Engineer: What surface does this antibody Fv cover on its target, the 2-iminobutanoate/2-iminopropanoate deaminase from Alphaproteobacteria?

Analyst: Mostly loops, with a short helical stretch, where exposed hydrophobic side chains lie among charged ones. The structures and binding effects I describe may be plausible, but all are computed, not measured.

Engineer: The target sequence is: MKRISTGSPFEKSLGYSRAIAKGGWCFVSGVTGYDYNTMEMPEGIADQARNCFATIRAVLSEAGFALEDVVRVQYTVVDGVLVQELAPALGEAFGDIRPAATMVIAGLIRPEMLVEIEVTAFKG

The starting heavy and light chains are: VH: QVQLVQSGAEVKKPGASVKVSCKASGYTFTSYLIHWVRQAPGQGLEWVGWIAPKNGFAFYAQKFRGRVTMTRDTSISTAYMELSRLRSDDTAVYYCAREVPGSKRGGGILDPWGRGTLVTVSS VL: QAVLTQPPSVSGAPGQRVTISCTGSSSNIGAIKHLHWYQQLPGTAPKLLIYEFNKRASGVPDRFSGSKSGTSASLAITGLQAEDEADYYCQSVEGDFLLIVFGGGTQLTVL

Structure prediction before any mutation:
Amino acid sequence: MKRISTGSPFEKSLGYSRAIAKGGWCFVSGVTGYDYNTMEMPEGIADQARNCFATIRAVLSEAGFALEDVVRVQYTVVDGVLVQELAPALGEAFGDIRPAATMVIAGLIRPEMLVEIEVTAFKG
Amino acid sequence: QVQLVQSGAEVKKPGASVKVSCKASGYTFTSYLIHWVRQAPGQGLEWVGWIAPKNGFAFYAQKFRGRVTMTRDTSISTAYMELSRLRSDDTAVYYCAREVPGSKRGGGILDPWGRGTLVTVSS
Amino acid sequence: QAVLTQPPSVSGAPGQRVTISCTGSSSNIGAIKHLHWYQQLPGTAPKLLIYEFNKRASGVPDRFSGSKSGTSASLAITGLQAEDEADYYCQSVEGDFLLIVFGGGTQLTVL
């Protein structure tokens, strides 16, 4: 079992890992739209999602996976009116991969967060 | 004009609880986080936690988890901080402050601050 | 984890320039992307002075300025005045949920 960490103090205090790779699977915790080089949150949901996918790609790569290995995705979106704006970013990332997907409308922890994306990858 | 008006000073015995209020005006209360920060006499600023008024979710500094509860009442634009099992070293001025964005979101800018509520814990 | 270190005190004569430093303890300030300064006059609440390293809050005189240099941030006060005698705090954020981190504070004395 391989545990991927970002070094965040929240990982210990909230009891989570950025990702877990085990038995051909990689489970990536939900990622919000921060640019982790700057810790800035883009104003628009599409750019937030692009930052989510950039983070997801980096985490998967560290675990020995690629975005093409993603079989399951879950989206949390704060307001349904934003889904039309979000859609191009999803198509850019998953238009050819087309993992099984769930999208829900729910609140996120901070008010600037518009979308959170979690993925599960498999290499079998 | 954006204002945060806090409740008055409190004197408590060890083991009691205190609930401090912070009434917001001049802006949309549910659009911004409210932070709580305390300052013991002669000491620096210590972050206690924040609450998101829109949904009531609160996040606490690890030191205070288990003893602090943050709530709000959106109908009167008021945030609350309750601290239980008080000890003498909880004597401090407790501030509320609004988090606002700067040029970019997620910056943790605190503006304005309330005037503070002195909580004195003594036997 | 991140700790912001400030000198406990600084002093200067009226009309002079003083600087107050703010340095990360286990990570360099270059990795801290959001840094703000607050002024706390005696007996009052803190007030936002500088945000995002170098932007003045509304109503703050231009003799207050902020900068970032390598691993440190600095608050500079030129033309020092008696009313500048106060405590000054730097503040940043840490982690995925942007915990608030304060420096220990710097007491400015005007001689």
């Amino acid at each position: 079992m391989k545990r991927i960490s970002t070094g965040s103090p929240f990982e210990k205090s909230l009891g989570y890992s950025r990702a877990i790779a085990k038995g051909g699977w990689c489970f990536v915790s939900g990622v919000t739209g921060y640019d982790y080089n700057t810790m800035e949150m883009p104003e628009g949901i599409a750019d937030q999602a692009r930052n989510c996918f950039a983070t997801i790609r980096a985490v998967l790569s560290e675990a020995g996976f690629a975005l093409e290995d993603v079989v399951r995705v879950q989206y949390t979106v704060v307001d349904g009116v934003l889904v039309q704006e979000l859609a191009p970013a999803l198509g850019e990332a998953f238009g050819d991969i087309r993992p099984a997907a769930t999208m829900v409308i729910a609140g996120l922890i901070r008010p600037e967060m518009l979308v959170e994306i979690e993925v599960t990858a498999f290499k079998g | 004009q954006v204002q945060l008006v806090q409740s008055g000073a409190e004197v408590k015995k060890p083991g009691a609880s205190v609930k401090v209020s912070c009434k917001a005006s001049g802006y949309t209360f549910t659009s911004y986080l409210i932070h709580w920060v305390r300052q013991a006499p002669g000491q620096g600023l210590e972050w206690v936690g924040w609450i998101a008024p829109k949904n009531g979710f609160a996040f606490y500094a690890q030191k205070f988890r288990g003893r602090v509860t943050m709530t709000r009442d959106t109908s009167i634009s008021t945030a609350y901080m309750e601290l239980s099992r008080l000890r003498s070293d909880d004597t401090a001025v407790y501030y509320c402050a609004r988090e606002v964005p700067g040029s970019k979101r997620g910056g943790g800018i605190l503006d304005p601050w309330g005037r503070g509520t002195l909580v004195t814990v003594s036997s | 984890q991140a700790v912001l270190t400030q000198p406990p005190s600084v002093s200067g004569a009226p009309g002079q320039r003083v600087t107050i430093s703010c340095t990360g303890s286990s990570s360099n300030i270059g990795a801290i992307k959001h840094l703000h300064w607050y002024q706390q006059l005696p007996g009052t609440a803190p007030k936002l002075l500088i945000y995002e390293f170098n932007k003045r809050a509304s109503g703050v005189p231009d003799r207050f300025s902020g900068s970032k240099s390598g691993t440190s941030a600095s608050l500079a006060i030129t033309g020092l005045q008696a009313e500048d005698e106060a405590d000054y705090y730097c503040q940043s954020v840490e982690g995925d949920f942007l915990l608030i981190v304060f420096g220990g504070g710097t007491q400015l004395t005007v001689l």

Numbering runs sequentially along each chain, not by an antibody scheme. What does heavy Gly106 to Lys, in CDR-H3, do?

Analyst: It scores level with the start, which remains the current lead. Glycine grazes target Tyr34, Met39 and Glu112. Lysine rests against target Glu40, but heavy Lys104 loses its salt bridge to that residue, so gain and loss may cancel.

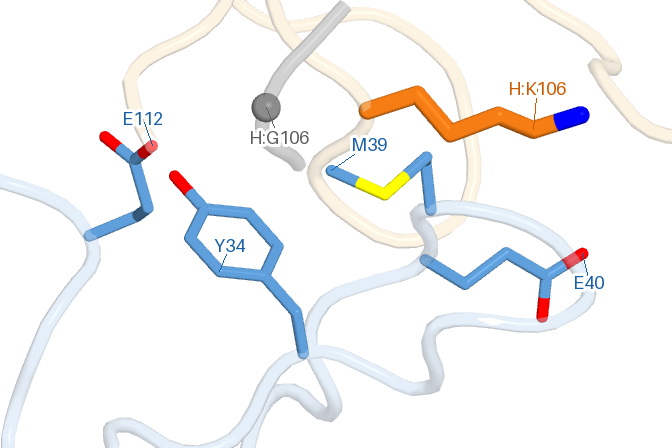
Heavy Gly106 to Lys, with the old residue gray, the new one orange, and target Tyr34, Met39, Glu40 and Glu112 blue. The close-ups each come from a single predicted structure, whose polar contacts are dashed; the text follows the consensus of the predictions, so the two can differ.

Engineer: And its neighbor, heavy Gly107 to Pro?

Analyst: Predicted binding is about the same. Glycine has no consistent target contact, and proline only brushes target Met39. The loop seems to tolerate a rigid residue here without profiting from it.

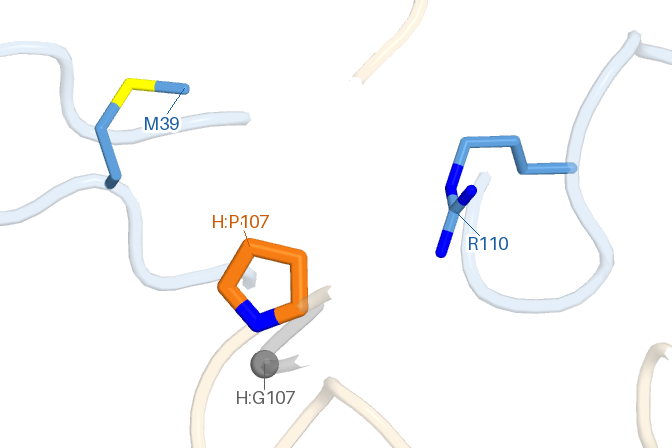
Heavy Gly107 to Pro, with target Met39 and Arg110.

Engineer: What about heavy Ser31 to Leu, in CDR-H1?

Analyst: That design ties with the current lead. Either side chain scarcely reaches target Pro111, so the added hydrophobic bulk probably has little to cover. Light Lys33 gains contact with target Asn37, and light His34 with target Glu40, without evident benefit.

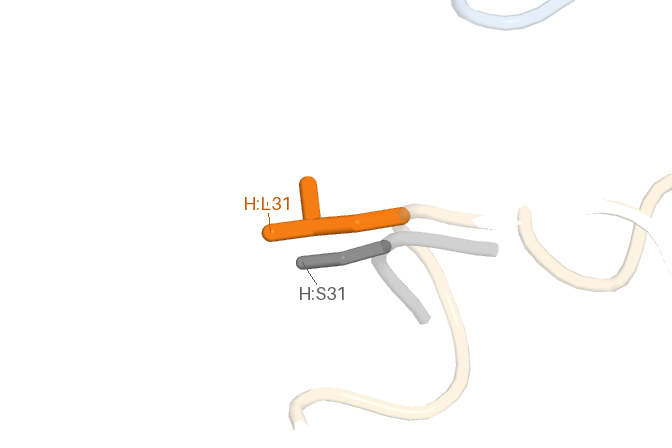
Heavy Ser31 to Leu, with no target residue near enough to draw.

Engineer: How does light Asp96 to Pro, in CDR-L3, fare?

Analyst: It is a poorer predicted binder. Aspartate hydrogen-bonds to target Tyr16 and lies against target Tyr36. Proline's side chain cannot accept that bond and restricts the backbone. Either could matter, but the variant has no reliable modelled pose.

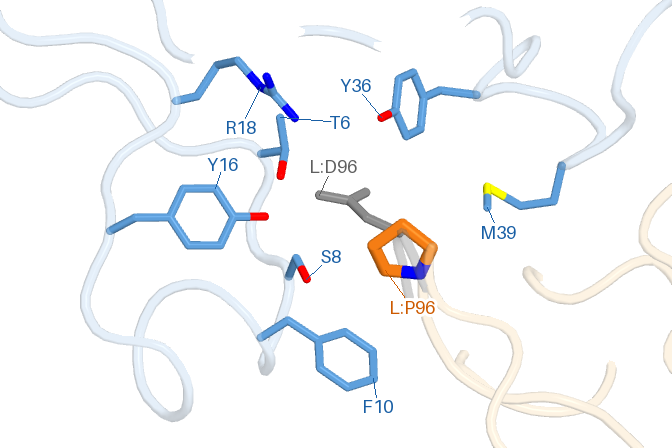
Light Asp96 to Pro, with target residues including Tyr16, Arg18 and Tyr36.

Engineer: And light Asp96 to Ser?

Analyst: This scores below the current lead too, and its contacts are uncertain. Serine is polar but shorter and uncharged. Together, the two changes suggest that the site beside target Tyr16 favors a carboxylate's reach or charge.

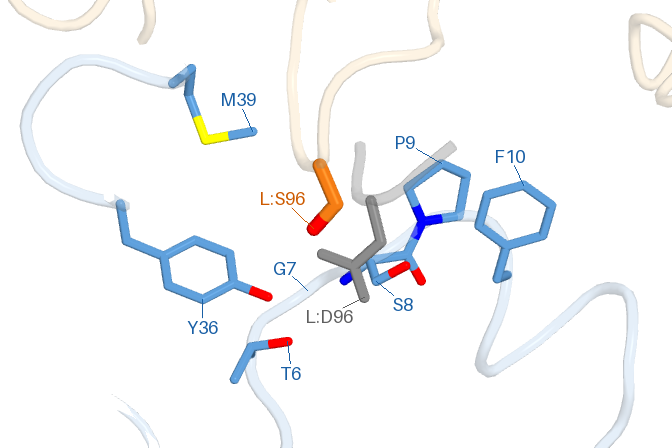
Light Asp96 to Ser, with target residues including Ser8, Phe10 and Tyr36.

Engineer: Back in CDR-H3, what comes of heavy Arg105 to His?

Analyst: A poorer predicted binder. Arginine lies along target Met41, Glu43 and Glu112, forming a salt bridge with Glu43. Histidine cannot be placed with confidence, but its mostly neutral ring may take up room without replacing that charge pairing.

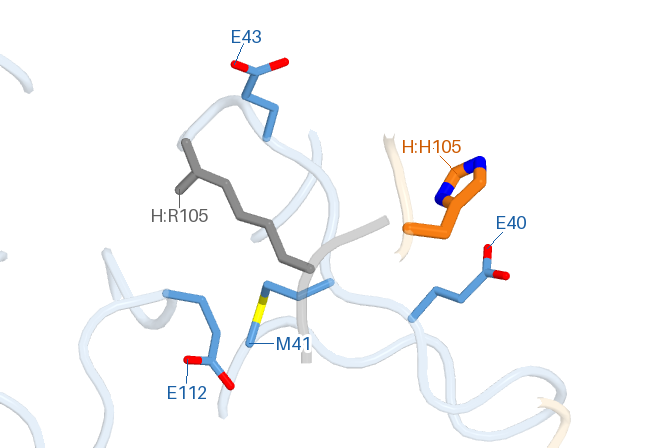
Heavy Arg105 to His, laid onto the earlier design's pose, with target Glu40, Met41, Glu43 and Glu112.

Engineer: What happens with heavy Leu33 to Asp, in CDR-H1?

Analyst: The design scores below the current lead. Leucine sits against target Pro111, a nonpolar match. Aspartate's placement is unresolved, though burying a charge against that ring would plausibly be costly.

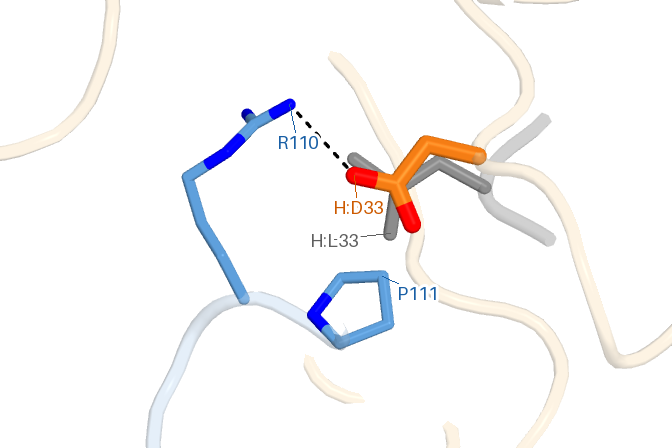
Heavy Leu33 to Asp, with target Arg110 and Pro111.

Engineer: And light Leu99 to Gly, in CDR-L3?

Analyst: It scores about even, so leucine stays. Leucine's packing against target Phe10 dwindles to a faint touch, and heavy Arg105 stops packing against target Glu43. Meanwhile heavy Trp47 meets target Phe10, heavy Gln62 meets target Ser13, and light Gln1 meets target Pro9. These new contacts along the helix may offset the losses.

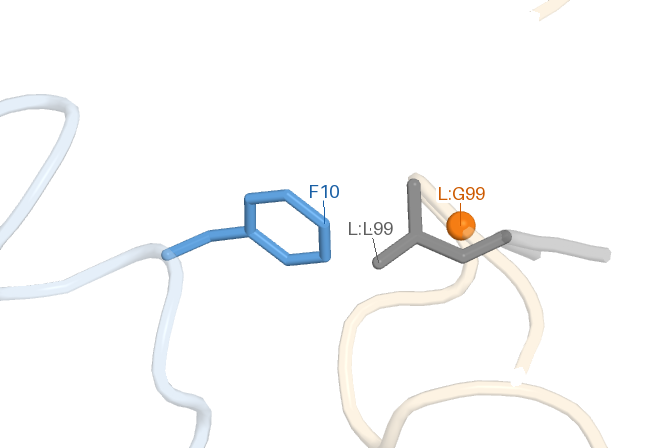
Light Leu99 to Gly, with target Phe10.

Engineer: How about heavy Arg105 to Tyr?

Analyst: That is a poorer predicted binder, with no dependable pose. Tyrosine cannot reproduce arginine's salt bridge to target Glu43. As with histidine, a stiff ring without a compensating charge may fit this acidic patch badly.

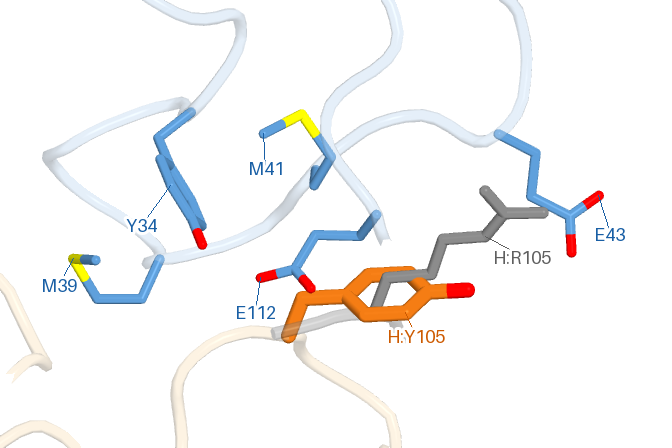
Heavy Arg105 to Tyr, with target residues including Met41, Glu43 and Glu112.

Engineer: What does light Glu94 to Pro do in CDR-L3?

Analyst: It scores below the current lead. Glutamate only skims target Pro9 and Phe10, and the variant's pose is uncertain, so contacts do not explain the drop. Proline might distort the loop that carries light Asp96.

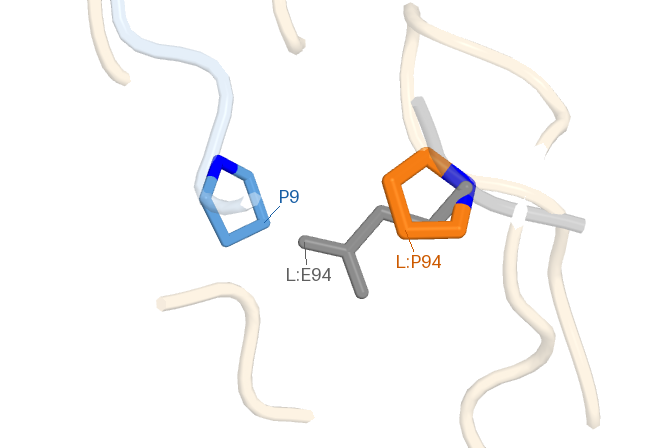
Light Glu94 to Pro, with target Pro9.

Engineer: And heavy Leu33 to Trp?

Analyst: It is a far poorer predicted binder. Leucine fits against target Pro111, whereas no trustworthy arrangement emerges for tryptophan, which may be too large. Taken with aspartate, this suggests that the position needs both nonpolar character and moderate size.

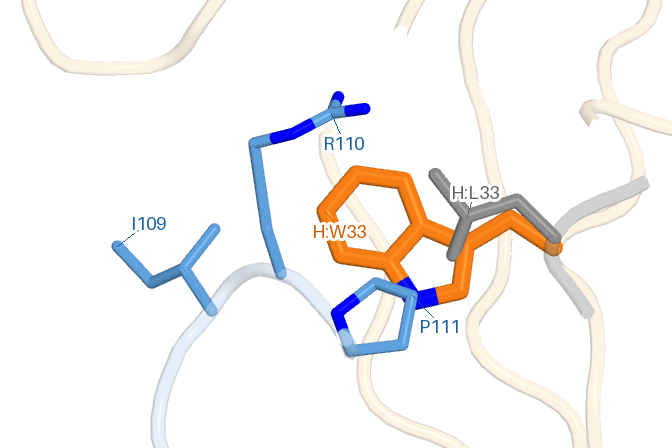
Heavy Leu33 to Trp, with target Ile109, Arg110 and Pro111.

Engineer: What about light His34 to Leu, in CDR-L1?

Analyst: This design scores above the start and becomes the current lead. Histidine touches target Met39 and hydrogen-bonds to its backbone. Leucine gives up the bond but keeps the packing, while light Lys33 gains contact with target Asn37. An aliphatic partner may suit methionine well enough to outweigh the lost bond.

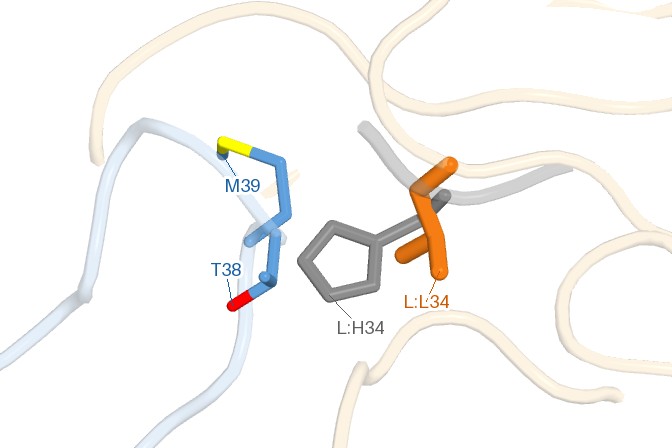
Light His34 to Leu, with the old binder laid onto the new pose beside target Thr38 and Met39.

Engineer: Keeping that change, how does light Leu98 to Phe, in CDR-L3, compare?

Analyst: It is a comparable predicted binder and is not carried forward. Leucine contacts target Tyr34 and Arg110, and phenylalanine adds target Met39. Heavy Arg105 also picks up packing with target Met41 and a salt bridge to target Glu43, both absent from the current lead's model. However, heavy Trp50 loses target Ile109, which may balance the gains.

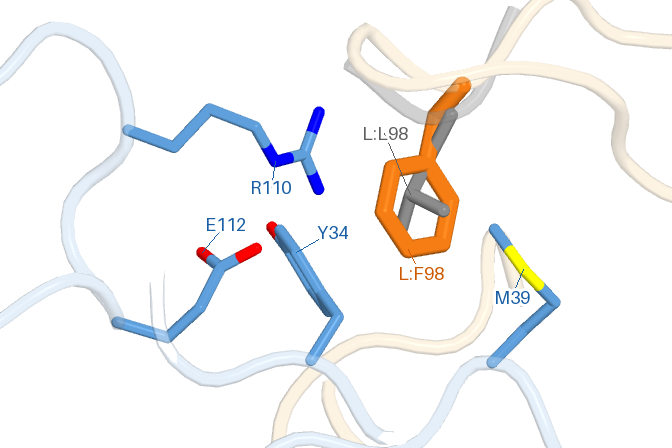
Light Leu98 to Phe, with target Tyr34, Met39, Arg110 and Glu112.

Engineer: And heavy Ala52 to Asn, in CDR-H2?

Analyst: It is a better predicted binder, and the change joins light Leu34 in the current lead. Alanine hardly reaches target Ile109, whereas asparagine hydrogen-bonds to its backbone. The longer amide probably helps by satisfying a main-chain polar group beside a hydrophobic contact.

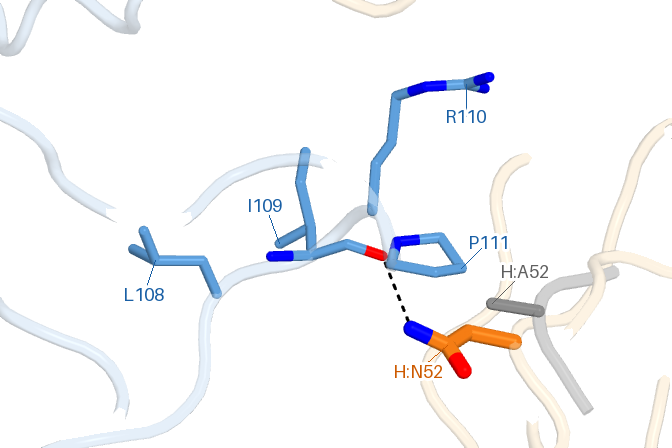
Heavy Ala52 to Asn, with target Leu108, Ile109, Arg110 and Pro111.

Engineer: What follows from heavy Arg105 to Gly?

Analyst: The design scores above the current lead and replaces it. In this background, arginine leans on target Glu43 without a salt bridge. Glycine just grazes target Met41, but neighboring heavy Lys104 gains a backbone-to-backbone hydrogen bond with that methionine. Glycine's small size and flexibility may let the main chains meet in a way histidine and tyrosine would not, although those changes belong to the starting background.

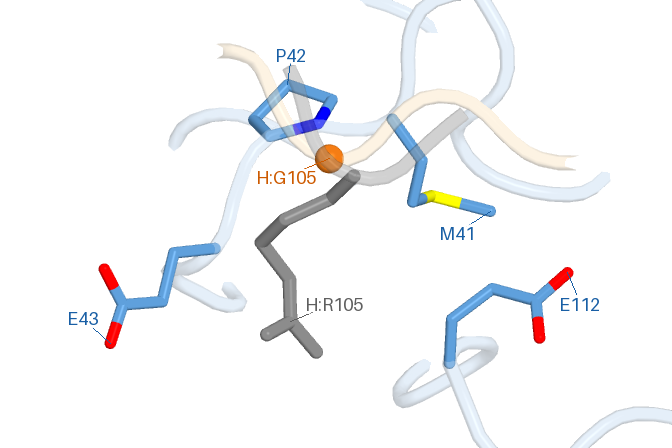
Heavy Arg105 to Gly, with target Met41, Pro42, Glu43 and Glu112.

Engineer: And light Leu99 to Ala?

Analyst: That gives a better predicted binder, and the change is kept. Alanine nestles against target Phe10 as leucine does, and light Asp96 gains a hydrogen bond to target Tyr36. A methyl group may let the loop settle while preserving contact that glycine largely loses, though the glycine design lacks the other retained changes.

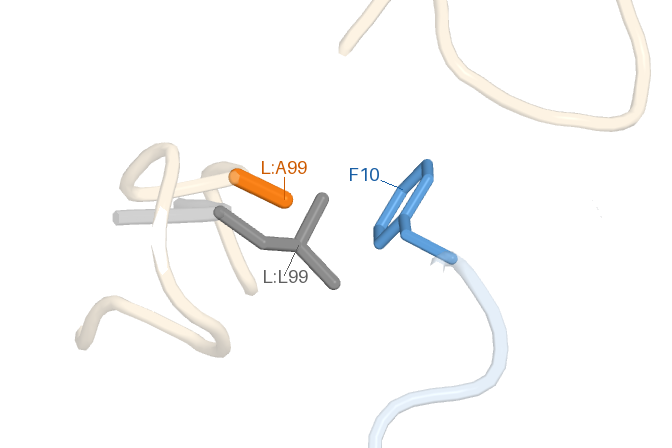
Light Leu99 to Ala, with target Phe10.

Engineer: Which design ranks highest overall?

Analyst: The one combining light His34 to Leu, heavy Ala52 to Asn, heavy Arg105 to Gly and light Leu99 to Ala. It is a far better predicted binder than the start, with a confidently modelled interface.

Its sequences are: VH: QVQLVQSGAEVKKPGASVKVSCKASGYTFTSYLIHWVRQAPGQGLEWVGWINPKNGFAFYAQKFRGRVTMTRDTSISTAYMELSRLRSDDTAVYYCAREVPGSKGGGGILDPWGRGTLVTVSS VL: QAVLTQPPSVSGAPGQRVTISCTGSSSNIGAIKLLHWYQQLPGTAPKLLIYEFNKRASGVPDRFSGSKSGTSASLAITGLQAEDEADYYCQSVEGDFLAIVFGGGTQLTVL

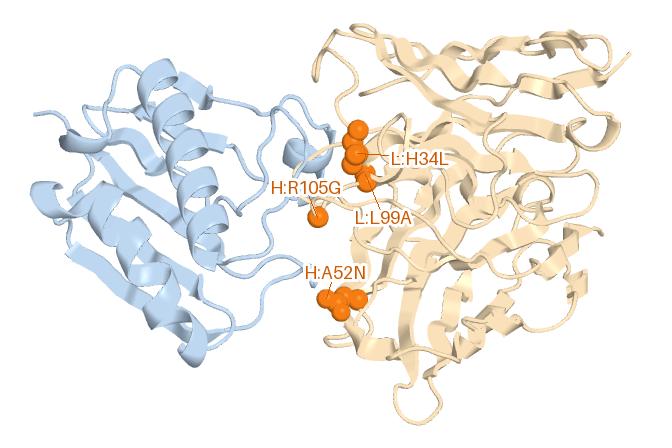
The whole final complex, with the target pale blue, the binder pale orange, and side chains that differ from the start as orange spheres.

Engineer: So what does this target want from a binder?

Analyst: The predictions favor fitted hydrophobic contacts with hydrogen bonds alongside. On one loop, heavy Leu33 covers target Pro111, while the aromatic heavy Trp50, heavy Phe57 and light Phe97 gather around target Ile109, whose backbone bonds to the amide of heavy Asn52. Heavy Glu99 pairs with target Arg110, though it also sits near the like-charged target Glu112. Those aromatics and that glutamate are supported by modelled contacts alone.

Around target Met39, the predictions favor aliphatic light Leu34, with leucine or phenylalanine at light position 98. Glycine is preferred at heavy position 105, apparently letting heavy Lys104 bond to the backbone of target Met41. A small nonpolar residue at light position 99 suits target Phe10. Light Asp96 supplies a carboxylate that, in the best design, hydrogen-bonds to target Tyr16 and Tyr36 and forms a salt bridge with target Arg18.

The predictions disfavor an acid or a bulky aromatic at heavy position 33, histidine or tyrosine at heavy position 105, proline at light position 94, and proline or serine in place of light Asp96.